Side-chain replacements in a minibinder against a HIT family hydrolase

The target is a Corynebacterium protein classed among diadenosine tetraphosphate (Ap4A) hydrolases and other HIT family hydrolases.

Target sequence: MHMASVFTKIINGELPGRFVYRSENVVAFLSIEPLTYGHTLVVPVAEVDRWTDLPQNIWSEVNEASQLIGNAIRTAFDAPRCGYIIAGFDVPHTHIHLFPTDKMADYDFRNAMAADATDPAKMDEAAEKIREALDGLV

Starting minibinder: SDEEIEELFMEFLKNPSDLDLLEKLIELIEEGVEDPEIARDFKQYFKVLLQYPDRLTEEAREAIKKFIQ

The predicted pose of the binder on its target:
């Protein structure tokens, strides 16, 4: 029997998450181990391990959302770039890492903040800033 | 079974200060879950809780940190 991924548990409301975007097929919520504050995961509702196995229409929707959210992240953090990474080794559920960044060192997952080392107030603020920026784009 | 452990995890979520249940869960996962992918999934579930320290006692937080290392 397959366990639901941690992302499916968050999508279903069984575990908490700081959501910034939700549609029928795509959600986005903050990473619990951020590379930088504002690090957001864009996740298809469909639990498919490898992005290369996603139905084309779902993959297209994930990337449409990622572009929109990436623009919101740049605005929310006044960042010169939004990083984009697909890795996929820890959670077998497709997810795109989007994060505000001004340097290559931010791309090193070894430098990510541990879940217990993040400041909950900064995490809440980051989510709200992204939500506000997204409201301004739509 | 893995289903029974998951049900206990969901029960723990309702009262995450319950150290006795947490210790039982960790023991069940470490001794009763043979599939490393399933054990990893449980570790990811517990990791989410570390983002919400107000829901945990200090003892629960430390036990979770040790478990997921």
């Amino acid at each position: 029997m397959h366990m639901a991924s941690v992302f499916t548990k968050i999508i279903n409301g069984e575990l908490p998450g700081r959501f910034v975007y939700r549609s029928e097929n795509v959600v986005a919520f903050l990473s619990i181990e951020p590379l930088t504050y504002g690090h957001t995961l864009v996740v298809p509702v469909a639990e498919v391990d490898r992005w290369t196995d996603l139905p084309q229409n779902i993959w297209s929707e994930v990337n449409e959302a990622s572009q929109l959210i990436g623009n919101a992240i740049r605005t929310a953090f006044d960042a010169p770039r939004c990083g984009y990474i697909i890795a996929g080794f820890d959670v077998p559920h497709t997810h795109i890492h989007l994060f505000p960044t001004d340097k290559m060192a931010d791309y090193d997952f070894r430098n990510a903040m541990a879940a217990d080392a993040t400041d909950p107030a900064k995490m809440d603020e980051a989510a709200e800033k992204i939500r506000e920026a997204l409201d301004g784009l739509v | 079974s893995d289903e029974e452990i998951e049900e206990l995890f969901m029960e723990f979520l309702k009262n995450p200060s319950d150290l006795d249940l947490l210790e039982k869960l960790i023991e069940l996962i470490e001794e009763g879950v043979e599939d490393p992918e399933i054990a990893r999934d449980f570790k990811q579930y517990f990791k989410v809780l570390l983002q919400y320290p107000d829901r945990l006692t200090e003892e629960a937080r430390e036990a979770i940190k040790k478990f997921i290392q």

All structures and outcomes here are computed, so statements about binding describe the quality of a predicted interface, untested by experiment.

What happens with Q44E, which puts a negative charge in the binder's helix 3? Predicted binding stays about the same, and the starting design remains the baseline. Glutamate is close to glutamine in size and shape, and it rests against the same target residues, V6 and V91. A salt bridge appears elsewhere, between binder R61 and target D116, without a clear benefit.

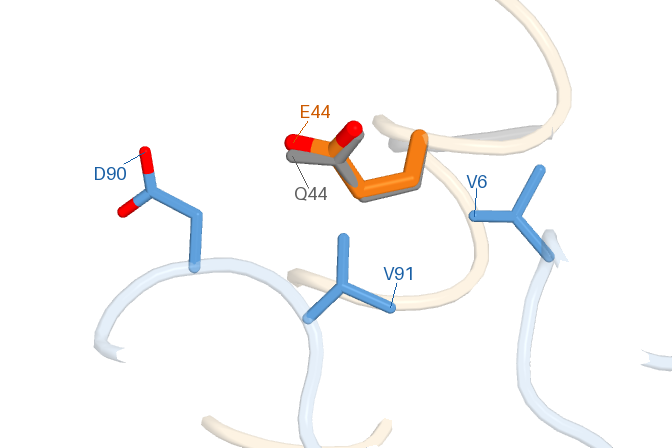
Q44E with target V6, D90 and V91, showing the old side chain in gray, the new one in orange and the target's residues in blue. Dashes in these pictures mark polar contacts in a single prediction; the text follows the consensus of the predictions, so the two can differ.

Does reversing a charge in helix 2, with E30K, make a difference? The replacement is predicted to leave binding essentially unchanged and is set aside. Neither glutamate nor lysine makes lasting contact with the target, which probably explains why either charge serves.

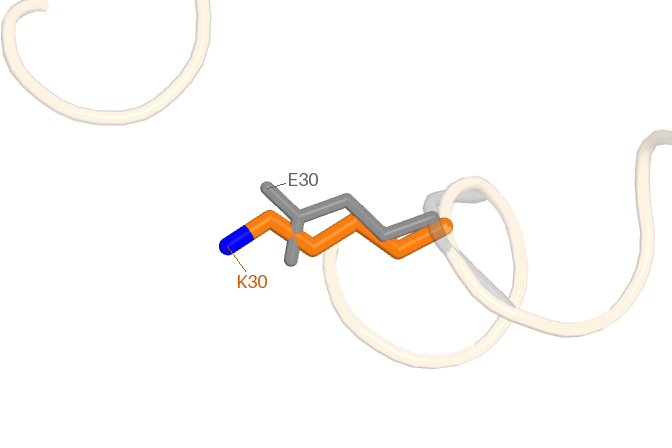
E30K, with no target residue near enough to be drawn.

How does a nonpolar side chain fare at binder position 44, in Q44M? Modelled binding is level with the baseline, so glutamine stays. Methionine still lies against target V6 but gives up V91, suggesting that this position tolerates some variety among long side chains.

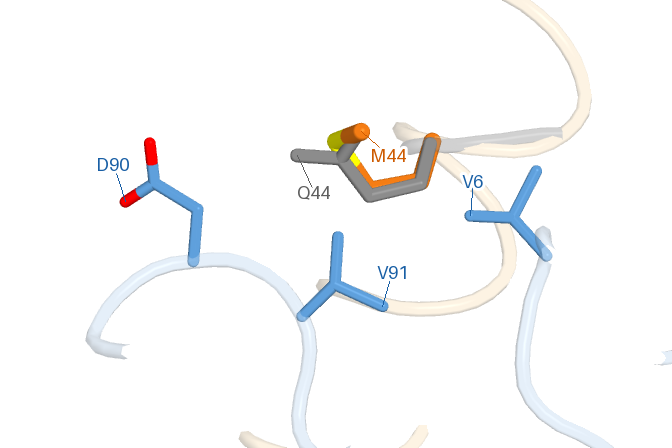
Q44M beside target V6, D90 and V91.

What about E3T, near the start of helix 1? This trial has no appreciable effect on predicted binding, and the baseline stands. Glutamate leans on target M1, whereas the shorter threonine has no consistent partner. That contact with the very end of the target chain appears dispensable.

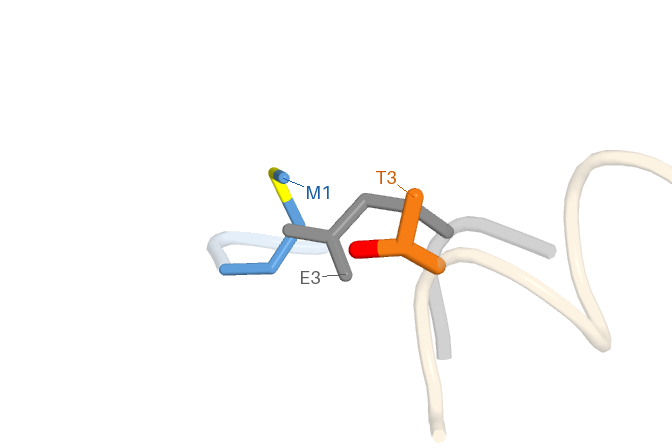
E3T shown with target M1.

What follows from Y45L, which trades an aromatic side chain in helix 3 for an aliphatic one? It is predicted to diminish binding and is not kept. Tyrosine nestles among target M3, V6, K9 and L15 and forms a hydrogen bond to the backbone of A4. Leucine reaches only V6 and K9, and binder I38 also parts from target M3. Either the lost packing or the lost hydrogen bond could be responsible.

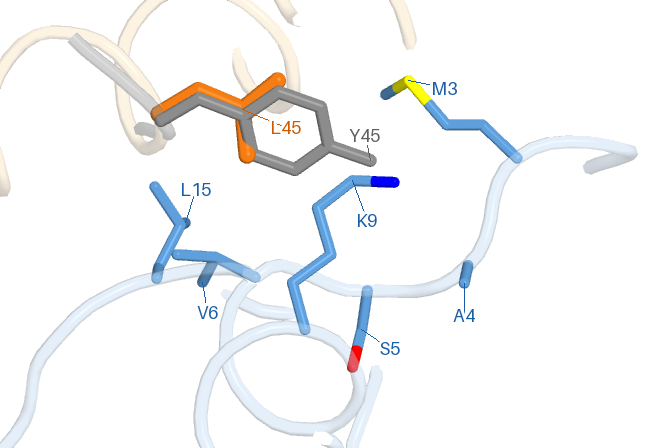
Y45L among target M3, A4, S5, V6, K9 and L15.

And if a ring in helix 1 acquires a hydroxyl, through F9Y? Predicted binding diminishes, so phenylalanine is retained. It sits against target L15, while tyrosine only grazes L15 and K9. Further away, binder K47 and L50 lose their packing against target I32 and D116 respectively, and binder Q51 loses its hydrogen bond to the backbone of target A115. The polar tip may fit poorly here and shift how the binder sits.

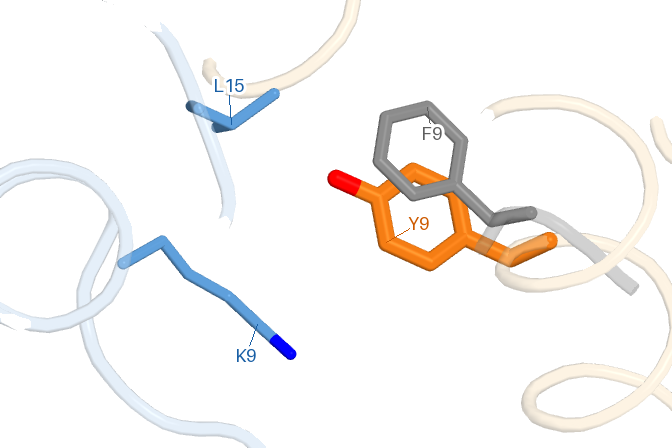
F9Y next to target K9 and L15.

What does D2A do at the beginning of helix 1? It is predicted to boost binding, and this design becomes the baseline. Neither aspartate nor alanine holds a contact with the target. Elsewhere, binder D41 meets target P92 while binder I38 leaves target M3. These contacts do not readily explain the gain, although removing a charge from an acidic stretch of the binder could act indirectly.

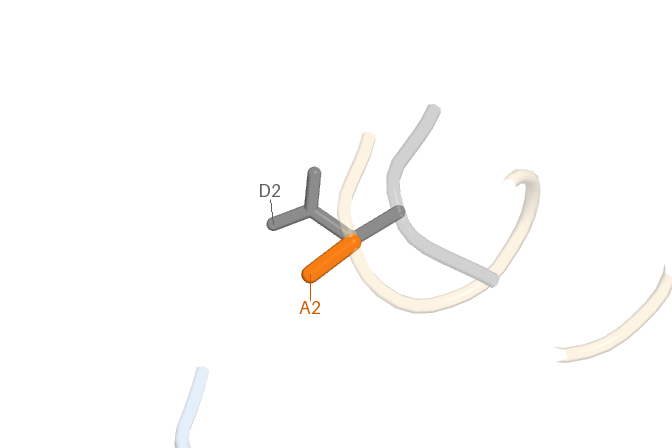
D2A, with no target residue close enough to show.

How does helix 3 take an acid at position 49, in L49E? This replacement is predicted to diminish binding sharply and is discarded. Leucine only brushes target L15, and glutamate brushes L15 and P16, so the contacts say little about so large a loss. Plausibly, a charge is costly beside these nonpolar residues, or the leucine supports the binder's own fold.

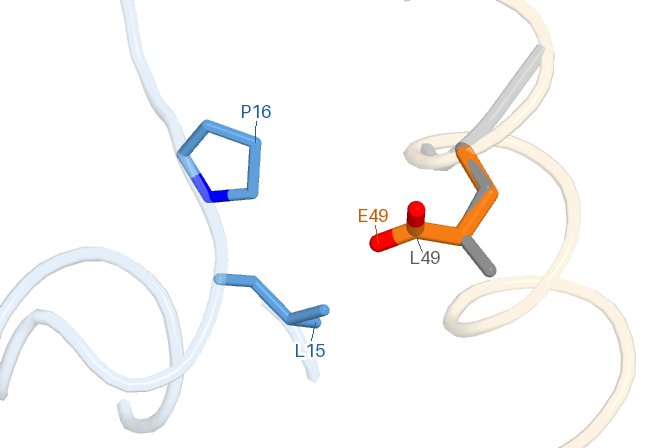
L49E near target L15 and P16.

What comes of K47V, which puts a short, branched side chain in helix 3? Predicted binding is greatly diminished, and lysine stays. Lysine lies along target I32 and E33 and forms a salt bridge with E33, whereas valine keeps only I32. Binder R40, D41 and Q44 also lose contacts with target F89, P92 and V91 respectively. New packing by binder V48, Q51 and R55 does not compensate, and the missing charge pair is a likely contributor.

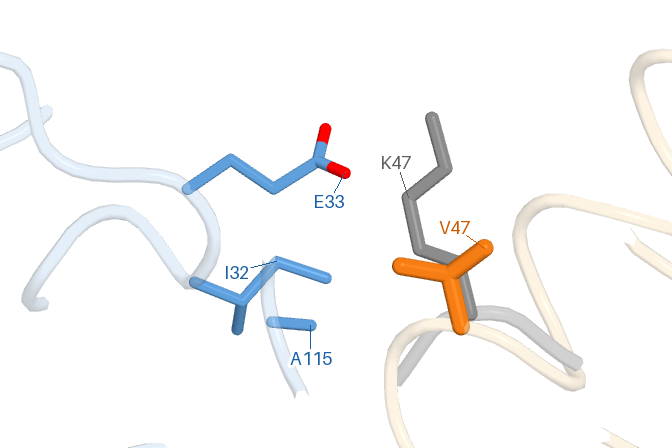
K47V with target I32, E33 and A115.

Does it matter if a leucine in helix 3 is shortened, as in L50V? Binding is predicted to hold steady, and the baseline is unchanged. Leucine contacts target D116, and valine contacts both A115 and D116. Binder V48 and R55 also pick up target I32 and P16 respectively, a reminder that added contacts need not improve a design.

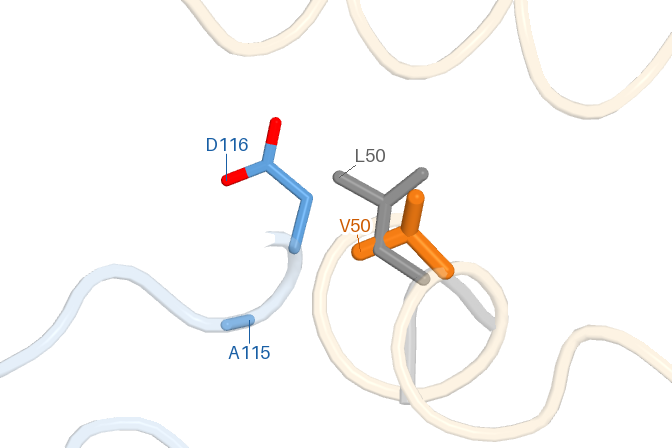
L50V beside target A115 and D116.

What is the effect of K65W, a bulky aromatic replacement in helix 4? The predicted effect on binding is negligible, so it is not adopted. Lysine's salt bridge with target D116 gives way to a hydrogen bond from tryptophan, and both side chains pack against that aspartate. Binder R55 also gains target P16. A neutral hydrogen bond donor seems an adequate partner for target D116.

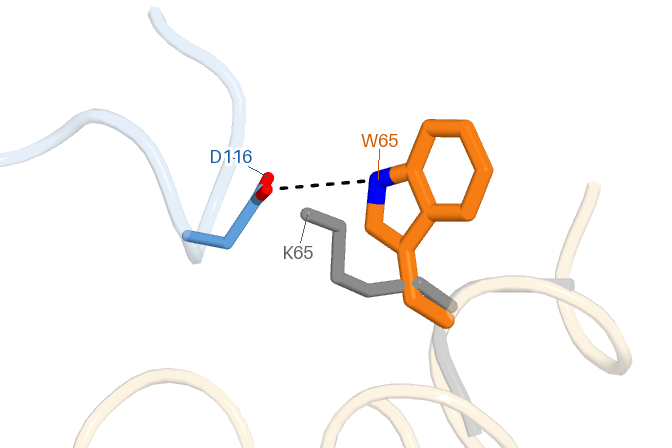
K65W shown with target D116.

What if binder position 45 keeps its ring and sheds its hydroxyl, in Y45F? The replacement is predicted to diminish binding, and tyrosine remains. Phenylalanine preserves the packing against target M3, V6, K9 and L15 but cannot bond to the backbone of A4, and binder D41 slips off target P92. Leucine and phenylalanine both lack that hydrogen bond and both fall short, which points to the hydroxyl as an important part of this side chain.

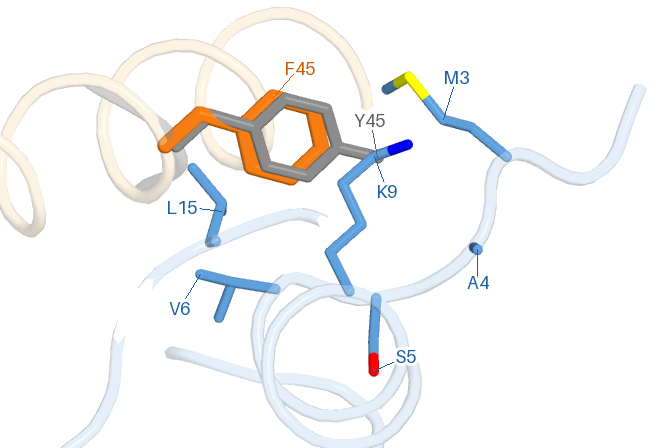
Y45F among target M3, A4, S5, V6, K9 and L15.

How does a smaller polar residue do at the end of helix 3, in Q51S? It is predicted to boost binding and joins D2A in the baseline. Glutamine forms hydrogen bonds with target R18 and T118 and with the backbones of I32 and A115. Serine still packs against I32 but directs its hydrogen bonding to R18, using its own backbone as well as its side chain.

Around it, binder I38, V48 and L50 gain packing against target M3, I32 and A115 respectively, while binder R40 and D41 lose their contacts with the D90 backbone and P92 of the target. The small serine may let the helix settle more snugly, outweighing the bonds it gives up.

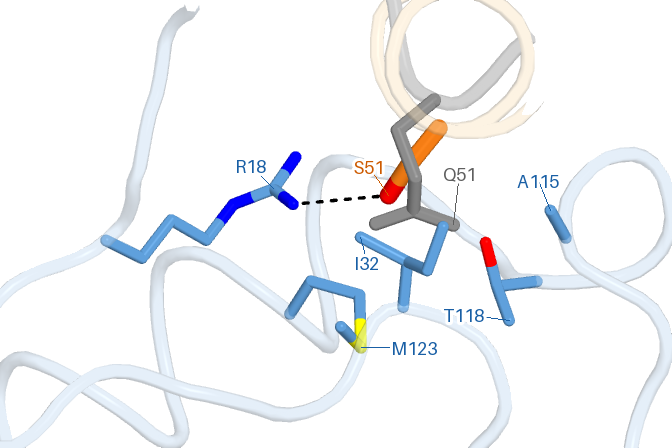
Q51S with target R18, I32, A115, T118 and M123.

Where does leucine at binder position 47, K47L, leave the design? Binding is predicted to diminish, so the replacement is dropped. Leucine covers target I32 and E33, as lysine does, and adds A115, but it cannot form the salt bridge. Binder R40 regains its bond to the target D90 backbone, while binder L50 leaves target A115 and the backbone of binder S51 releases target R18. Taken with the valine trial, this suggests that nonpolar packing cannot stand in for a positive charge facing target E33.

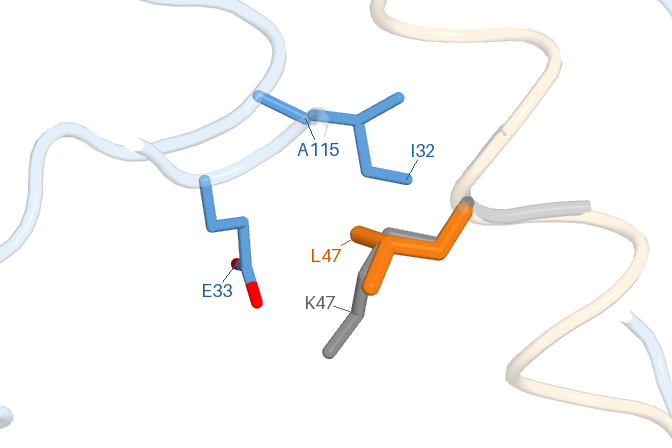
K47L next to target I32, E33 and A115.

What happens when F42L takes a ring out of helix 3? Predicted binding hardly moves, and the baseline keeps phenylalanine. Either side chain rests on target M3. In helix 1, binder A2, I5 and E6 gain contacts with target H2, M3 and A4 respectively, but binder S51 loses its hydrogen bonds to target R18 and binder K47 comes off target I32. The gains and losses may cancel.

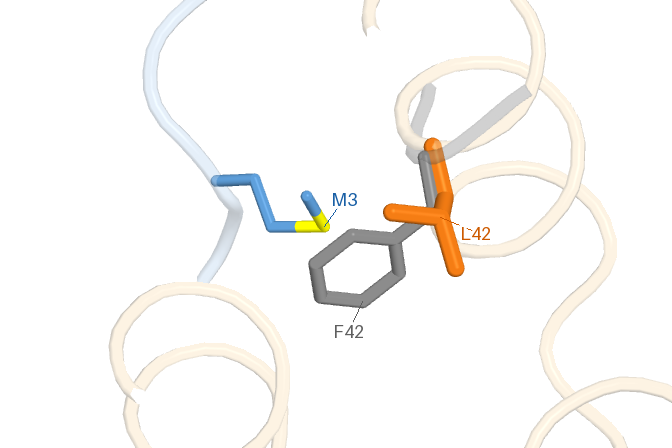
F42L beside target M3.

Does a larger nonpolar residue at binder position 2, A2V, change anything? The trial is neutral for predicted binding, and alanine stays. Valine reaches target M1 and M3, where alanine has no stable contact. As with E3T, what the tip of helix 1 touches seems to count for little.

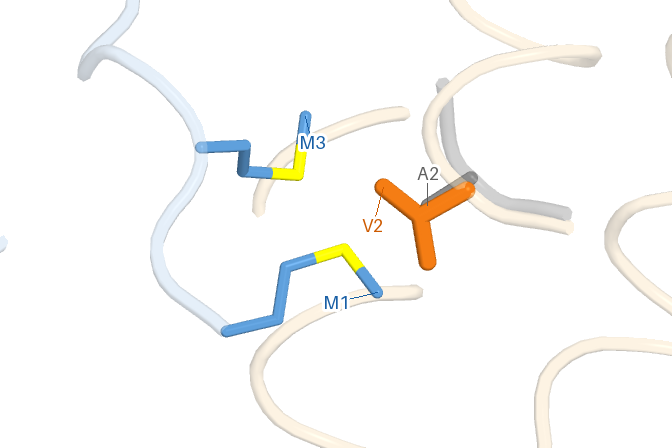
A2V with target M1 and M3.

What about D41L, which exchanges an acid in helix 3 for a hydrophobic residue? It is predicted to boost binding and is carried into the baseline alongside D2A and Q51S. Aspartate contacts target M3, and leucine spans both M3 and S5. A nonpolar side chain is probably a better neighbor for methionine than a carboxylate, which is costly to shield from water.

The surroundings also rearrange, which may contribute. Binder R40 and Q44 form hydrogen bonds to the backbone of target D90, and Q44 leaves target V91. Binder E6 comes to rest on target M3 as binder I38 and Y45 move off it.

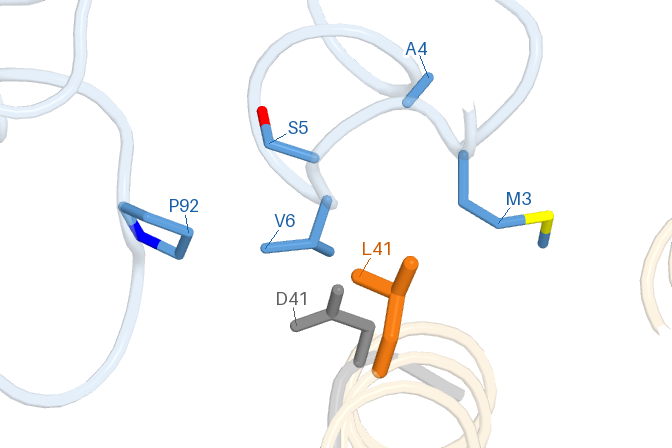
D41L among target M3, A4, S5, V6 and P92.

How does helix 1 respond to an amide, in M10Q? Modelled binding is much as before, and the baseline holds. Methionine's packing against target E14 becomes a hydrogen bond from glutamine, and binder V48 gains target I32. The new bond may be worth little more than the bonds to water that it displaces.

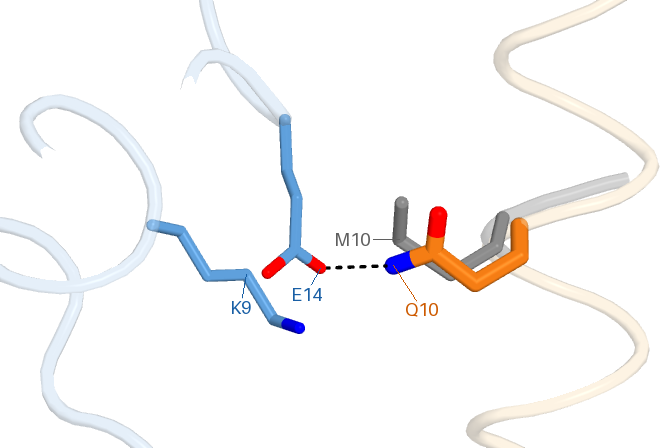
M10Q near target K9 and E14.

And an aromatic residue in the same place, M10Y? It is predicted neither to boost nor to diminish binding noticeably, so methionine stays. Tyrosine keeps the packing against target E14 and adds hydrogen bonds to K9 and E14. Binder L41 gains target A4, while binder I38 loses target M1. The richer contacts bring no evident advantage, and this position looks permissive.

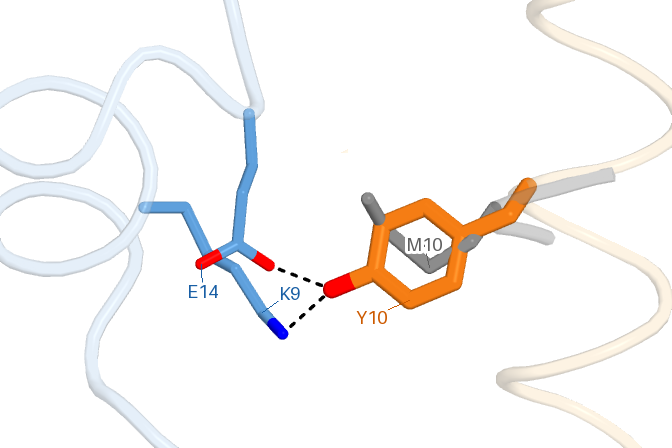
M10Y near target K9 and E14.

The best design overall carries D2A, D41L and Q51S. Together they are predicted to boost binding greatly over the starting design, and the interface is modelled with confidence.

Final minibinder: SAEEIEELFMEFLKNPSDLDLLEKLIELIEEGVEDPEIARLFKQYFKVLLSYPDRLTEEAREAIKKFIQ

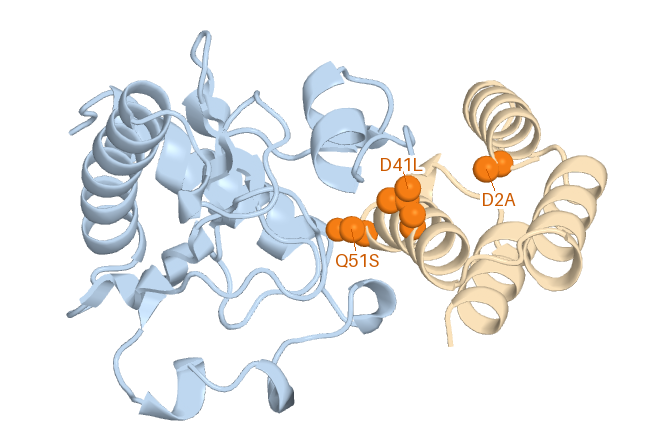
The whole final complex, with the target in pale blue, the binder in pale orange and the side chains that differ from the start as orange spheres.

What, then, does this target want from a binder? The predictions favor an interface carried mainly by helix 3. On the binder, position 45 calls for tyrosine, with its ring against target V6, K9 and L15 and its hydroxyl at the A4 backbone. Position 47 calls for lysine to pair with target E33. Leucine is preferred to aspartate at 41, beside target M3 and S5, and serine to glutamine at 51, facing target R18. In helix 1, the predictions favor phenylalanine at 9, against target L15, and alanine or valine at 2.

They disfavor removing the hydroxyl at binder position 45, adding one at 9, making 47 nonpolar or placing an acid at 49. Binder positions 3, 10, 30, 42, 44, 50 and 65 accept the replacements tried with little change in predicted binding, even where new contacts form.